# Nanobody mutants against a PqqD family protein

The target, a PqqD family protein from Actinomycetes: MHMPAEDAREDYDIEEQGDHEYVVRLVDQGETVETWFRLSPAALDRLGVSEDDEEDLVARTVDFLKKHQDVADFPDIVEIEDLLASYDDYEDAVSS

The starting nanobody (VHH): DVQLVESGGGLVQPGGSLRLSCAASGFTFSTYAMGWFRQAPGKEREFIGAIFPVSGKAYYAISERGRFTISRDNSKNTLYLQMNSLRPEDTAVYYCAALRNIFFPLGKSSGYDYWGQGTLVTVSS

Structure prediction before any mutation:
């Protein structure tokens, strides 16, 4: 994207859990918000994402969700398959 | 007109089982997450769990794991709650609710767009 202070200020990290699952820990006003991401095989196939690119997909998905809601309102879990079905612009946003 | 109509409530003995249904109409059921909540007399409304529309994955409040199962049938516009090993403290009015923004916290009742009127479950000898 770009190296603006906004990207440099993102206080989240992504931790692989195995089986195409990732935990993202975000900071909102000094509190940690933890969101699990599940990348179903069907979603990965549709997006053309290989295992080496899964973490980048998760990061791009976090950025997409931040455009739609405050971090304080992030869910406990995101099923990427359901995200693909719910937002018409999601696939284009994460595939570039 | 959006409607969510719960059914299947009634009197059941402790240790028994009960299956609740929630019939939906007036909106595109297959694009909404669906949740179950309950409210016992004199208590605040409590989240039981919710189910995603496409993946069909259910998500439960920690306290309800193992006894309750949420399922949905998008072809019938119906949400289900299977309750097993019922206890007197499960006595409550049970509500179904629909959530359009499936990435809002599933347990926050304030995010749900549509609510049923409830069905009473009484667990007693």
């Amino acid at each position: 994207m770009h190296m603006p202070a906004e990207d440099a200020r993102e206080d989240y990290d992504i931790e692989e859990q195995g089986d195409h699952e990732y935990v993202v820990r975000l900071v909102d006003q000094g509190e940690t918000v933890e969101t699990w991401f599940r990348l179903s095989p069907a979603a990965l196939d549709r997006l053309g994402v290989s295992e080496d690119d899964e973490e980048d997909l998760v990061a791009r998905t976090v950025d997409f969700l931040k455009k739609h809601q405050d971090v304080a309102d992030f869910p406990d879990i995101v099923e990427i398959e359901d995200l693909l079905a719910s937002y018409d612009d999601y696939e284009d946003a994460v595939s570039s | 007109d959006v409607q969510l109509v719960e059914s299947g409530g009634g009197l059941v003995q402790p240790g028994g089982s009960l299956r609740l249904s929630c019939a939906a109409s007036g909106f595109t059921f297959s694009t909404y997450a669906m949740g179950w909540f309950r409210q016992a007399p004199g208590k605040e409304r409590e989240f039981i769990g919710a189910i995603f529309p496409v993946s069909g994955k259910a998500y439960y409040a920690i306290s309800e794991r193992g006894r309750f199962t949420i399922s949905r049938d998008n072809s019938k516009n119906t949400l289900y709650l299977q309750m097993n090993s019922l206890r007197p403290e499960d006595t409550a009015v049970y509500y179904c609710a629909a959530l359009r923004n499936i990435f809002f916290p599933l347990g926050k009742s304030s995010g749900y767009d549509y609510w049923g009127q409830g069905t009473l479950v009484t667990v007693s000898s």

The site combines target helix residues, including Leu65, Asp82 and Leu83, with strand residues Ile77 and Glu79 and loop residues such as Gln69, Asp76 and Tyr87. The binder meets it through CDR2 and CDR3. Numbering is sequential along each chain, not by an antibody scheme.

All structures and binding effects are computed rather than measured. Each mutation is made in the working design, the best binder so far, and judged against it.

## 1. F103L

Problem: In CDR3, Phe103 rests against target Leu65, Leu83 and Tyr87, with a backbone hydrogen bond to Gln69. What does leucine do here?

Solution: Predicted binding is greatly improved, and this mutant becomes the working design. Leu103 keeps those contacts and adds target Phe64 and His68, while binder Ile102 gains packing and a backbone hydrogen bond with target Tyr87. Leucine's branched shape probably fits this largely hydrophobic pocket better than a ring.

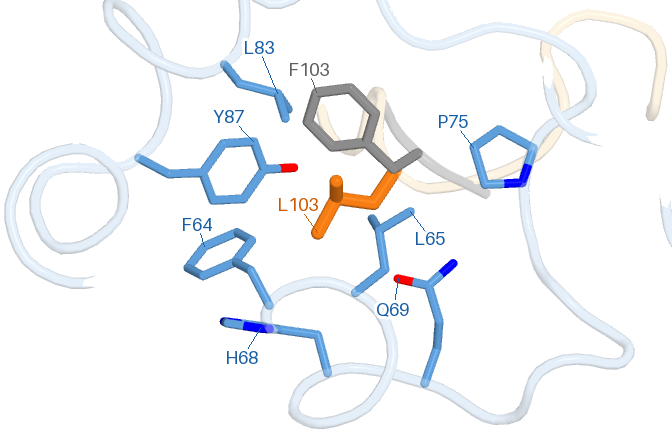
F103L, with the old side chain gray, the new one orange, and target residues including Phe64, Leu65 and His68 blue. These views use one predicted model apiece and draw its polar contacts as dashes; some don't hold up in repeat predictions, and the text doesn't count them.

## 2. L103Y

Problem: Leu103 sits among target Phe64, Leu65, His68, Leu83 and Tyr87. How does tyrosine compare?

Solution: It is inferior by the score, so leucine stays. Tyr103 touches target Leu65, Gln69 and Tyr87 but loses Phe64, His68 and Leu83, again suggesting that a ring fits less well.

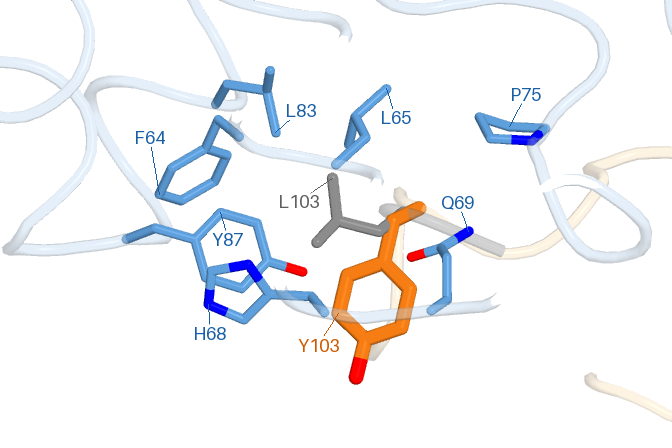
L103Y with target Leu65, Gln69 and Tyr87.

## 3. F52M

Problem: In CDR2, Phe52 lies against target Ile77, Glu79 and Asp82. What follows from substituting methionine?

Solution: Predicted binding is greatly reduced, and the binder cannot be placed reliably. A flexible chain may be a poor substitute for the flat ring.

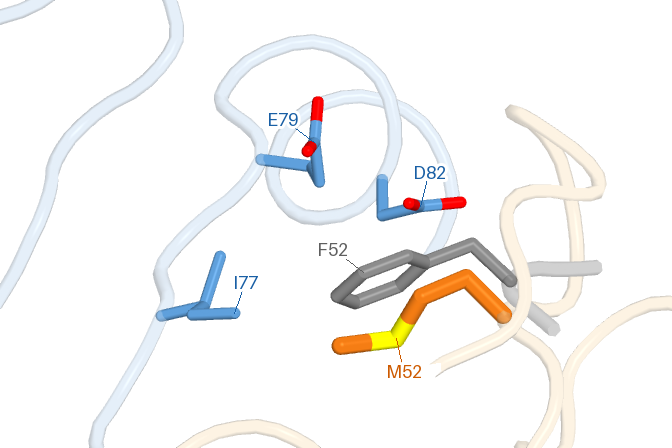
F52M with target Ile77, Glu79 and Asp82.

## 4. Y59M

Problem: Tyr59 in CDR2 contacts target Asp76 and Ile77. How does methionine fare here?

Solution: Predicted binding is essentially unchanged, and tyrosine is retained. Met59 touches only target Ile77, so packing against Asp76 appears dispensable.

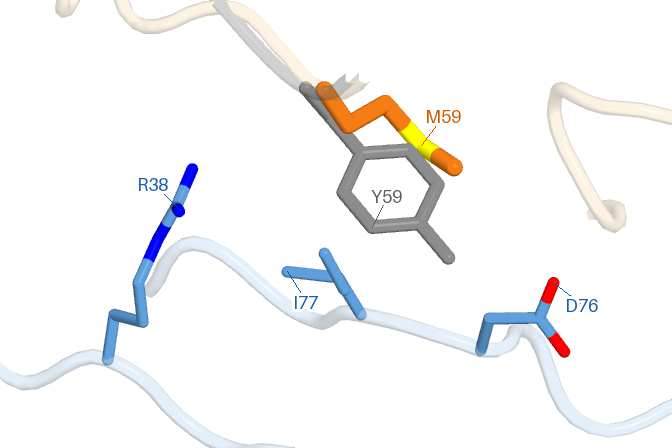
Y59M with target Arg38, Asp76 and Ile77.

## 5. F52K

Problem: Phe52 touches target Ile77 and the acidic Glu79 and Asp82. What happens with lysine?

Solution: The mutant is far inferior by the score. No dependable complex emerges; a complementary charge apparently cannot replace the aromatic surface.

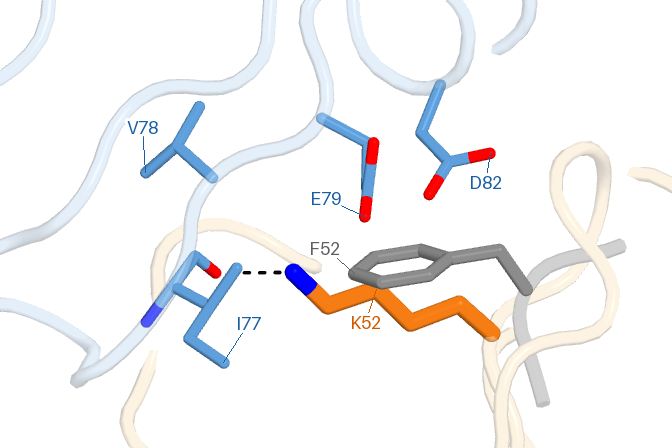
F52K with target Ile77, Val78, Glu79 and Asp82.

## 6. V54I

Problem: Val54 in CDR2 touches target Ala85 and makes a backbone hydrogen bond to Asp82. What is the effect of isoleucine?

Solution: Predicted binding stays about the same, and valine remains. Ile54 keeps both contacts and adds packing against target Asp82, but binder Lys57 loses its salt bridge to target Glu79. These changes may offset each other.

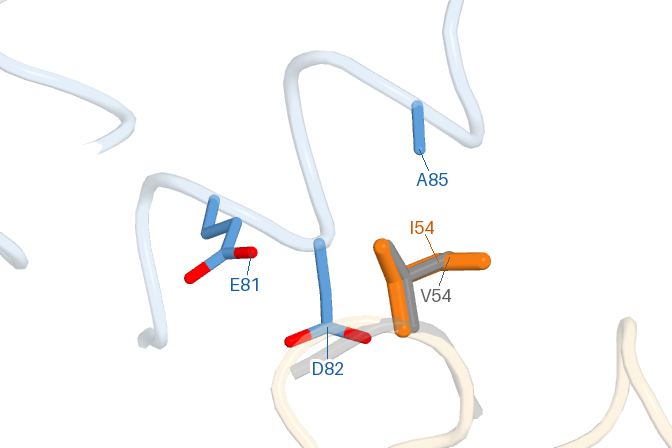
V54I with target Glu81, Asp82 and Ala85.

## 7. F52I

Problem: Phe52 spans target Ile77, Glu79 and Asp82. How does isoleucine perform in its place?

Solution: It greatly reduces predicted binding. The binder's placement is uncertain, but hydrophobicity alone seems insufficient here.

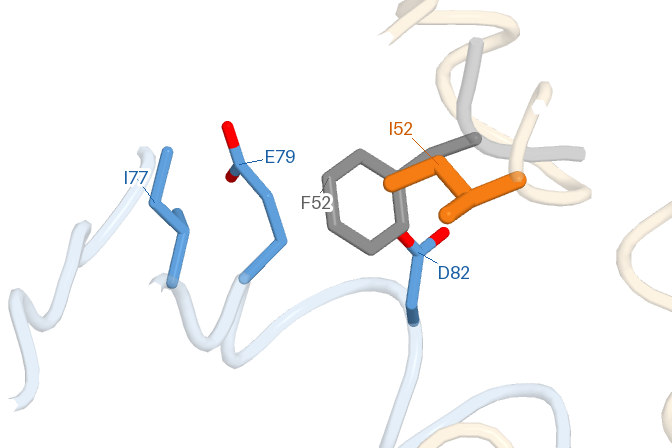
F52I with target Ile77, Glu79 and Asp82.

## 8. V54K

Problem: Val54 meets the target helix at Asp82 and Ala85. What if it becomes lysine?

Solution: By the score, the mutant is far inferior. There is no trustworthy structure to inspect, but a long, charged chain may be unsuited to packing against target Ala85, despite the acids nearby.

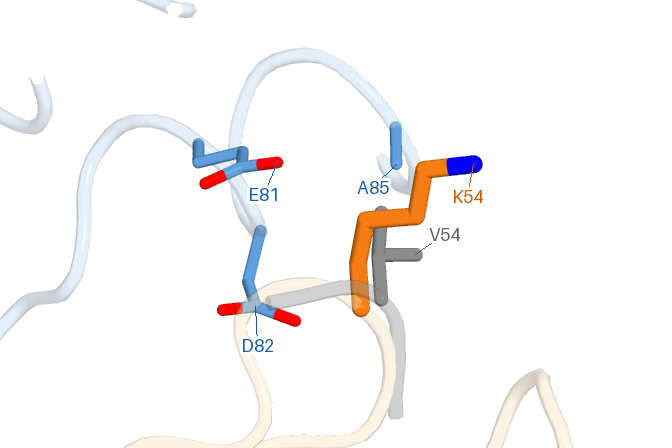
V54K with target Glu81, Asp82 and Ala85.

## 9. P53Y

Problem: Pro53 in CDR2 only grazes target Asp82. What does tyrosine change?

Solution: Predicted binding is about level, so proline stays. Tyr53 forms a backbone hydrogen bond to target Asp82 and a hydrogen bond to Ser86. The contacts do not explain why these bring no benefit.

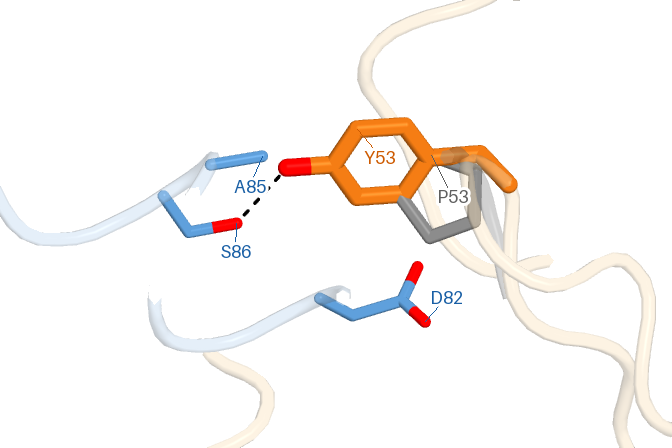
P53Y with target Asp82, Ala85 and Ser86.

## 10. F104L

Problem: Phe104 in CDR3 makes marginal contact with target Gln69, Asp73 and Pro75. How does leucine compare?

Solution: Predicted binding is improved, and F104L joins the working design. Leu104 merely brushes target Pro75, so direct contacts do not account for the gain.

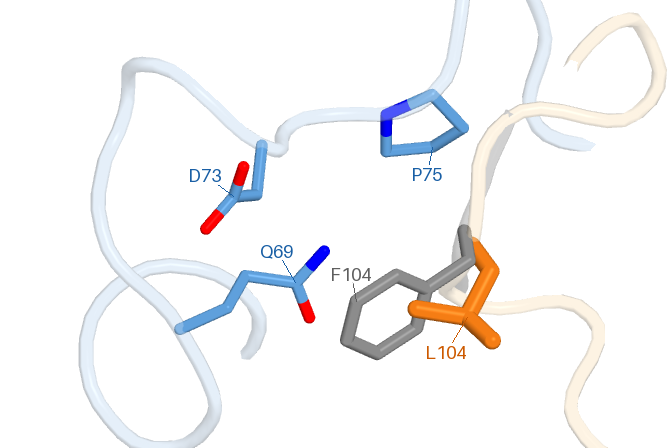
F104L with target Gln69, Asp73 and Pro75.

## 11. L103A

Problem: Leu103 now nestles against target Phe64, Leu65, His68 and Tyr87, with a backbone hydrogen bond to Gln69. What results from alanine?

Solution: Predicted binding is sharply reduced. Ala103 keeps only the backbone bond, its methyl group presumably too small to fill the pocket.

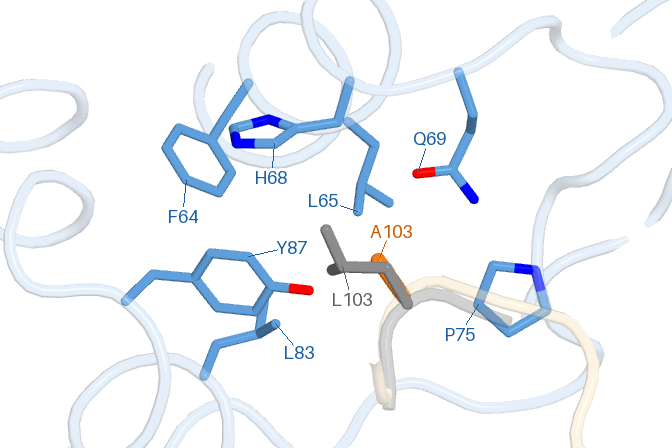
L103A with target Phe64, Leu65, His68, Gln69 and Tyr87.

## 12. F52W

Problem: Phe52 covers target Ile77, Glu79 and Asp82. What does tryptophan do?

Solution: Predicted binding is reduced, though less severely than with methionine, lysine or isoleucine. Trp52 keeps the contacts and adds target Val78. An aromatic face probably preserves the binding arrangement, while the larger ring fits less comfortably.

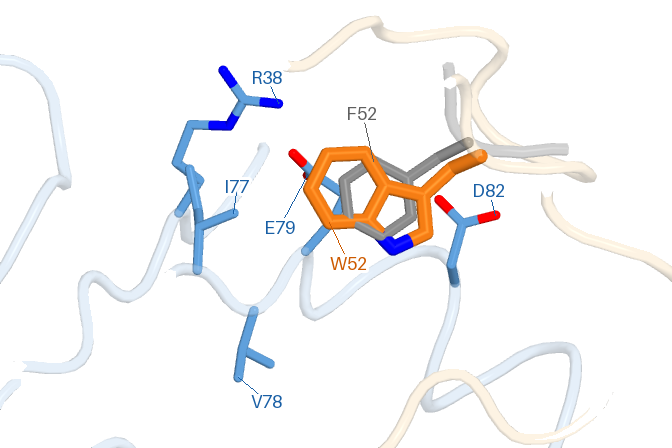
F52W with target Ile77, Val78, Glu79 and Asp82.

## 13. F52P

Problem: What happens when proline replaces Phe52, which adjoins target Ile77, Glu79 and Asp82?

Solution: The result is far inferior by the score, with no reliably modelled complex. Proline removes the aromatic surface and may also distort CDR2.

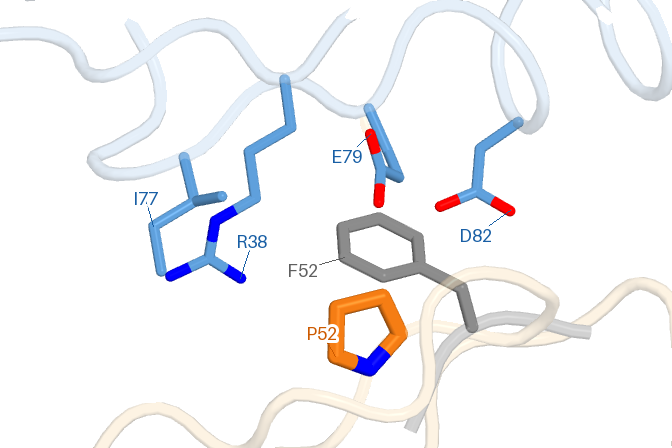
F52P with target Arg38, Ile77, Glu79 and Asp82.

## 14. N101D

Problem: Asn101 in CDR3 hydrogen-bonds to target Tyr87. How does aspartate fare?

Solution: It is superior by the score and enters the working design. Asp101 keeps the bond, and binder Gly107 gains a backbone hydrogen bond to target Asp76. The carboxylate may be a better acceptor for the tyrosine hydroxyl.

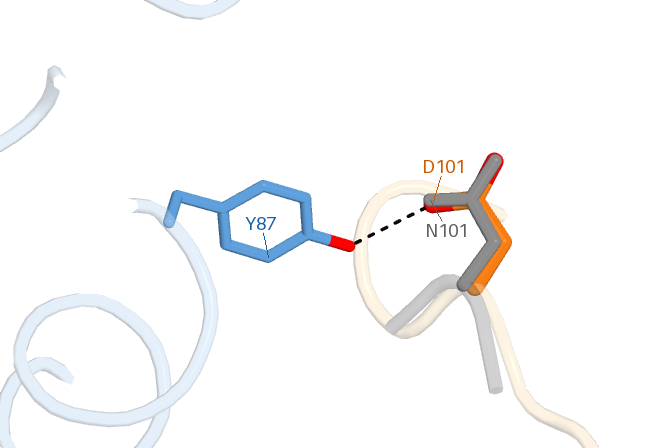
N101D with target Tyr87.

## 15. G107S

Problem: Gly107 in CDR3 has a backbone hydrogen bond to target Asp76. What is the effect of serine?

Solution: Predicted binding is improved, and the mutation is carried forward. Ser107 retains the backbone bond and adds a side-chain hydrogen bond to the same aspartate, probably anchoring the loop more firmly.

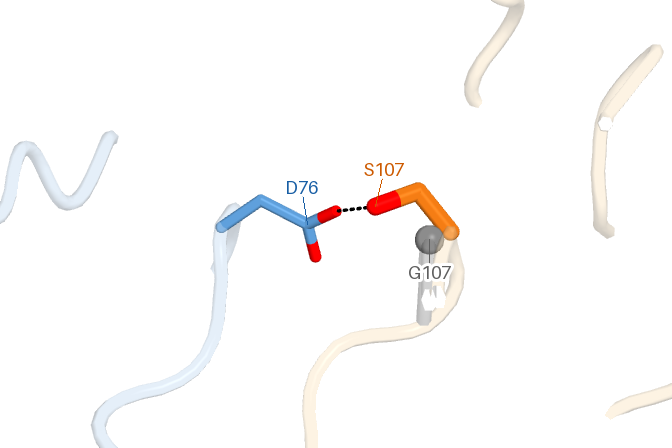
G107S with target Asp76.

## 16. D101W

Problem: Asp101 hydrogen-bonds to target Tyr87. What if tryptophan takes its place?

Solution: Predicted binding is reduced, so aspartate stays. Trp101 leans against target Tyr87 without the hydrogen bond, suggesting that the polar interaction is worth more than packing here.

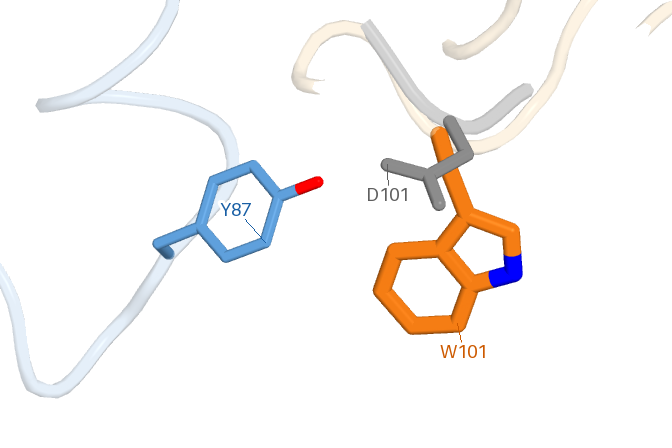
D101W with target Tyr87.

## The final design and what the target wants

The best design carries N101D/F103L/F104L/G107S and is far superior to the start by the score.

Its sequence: DVQLVESGGGLVQPGGSLRLSCAASGFTFSTYAMGWFRQAPGKEREFIGAIFPVSGKAYYAISERGRFTISRDNSKNTLYLQMNSLRPEDTAVYYCAALRDILLPLSKSSGYDYWGQGTLVTVSS

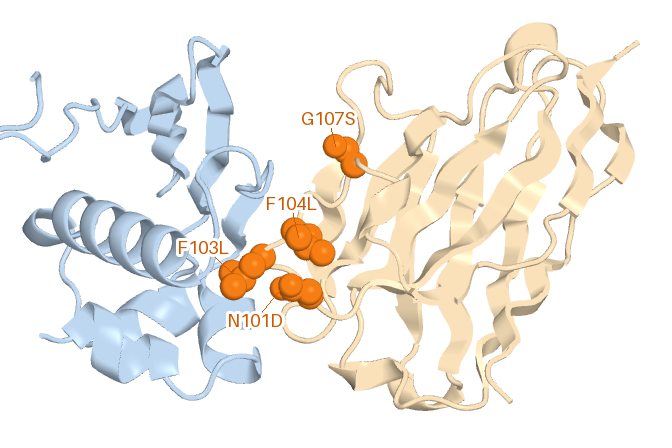
The final complex, with the target pale blue, the binder pale orange and the side chains that differ from the start as orange spheres.

The predictions favor a binder with two differently shaped hydrophobic anchors: phenylalanine at 52, lying across target Ile77, Glu79 and Asp82, and leucine at 103, filling the pocket of target Phe64, Leu65, His68, Leu83 and Tyr87. Around these they favor small polar partners, with binder Asp101 bonding to target Tyr87 and binder Ser107 to target Asp76. Binder position 54 suits valine or isoleucine, and leucine is preferred to phenylalanine at 104. Tyrosine at 53 and methionine at 59 are tolerated without gain.

For predicted binding, the changes to avoid most are removing the aromatic ring at 52, shrinking 103 to alanine, and placing lysine at 52 or 54, however acidic the neighboring surface. Tryptophan at 52 or 101 and aromatic rings at 103 are also disfavored.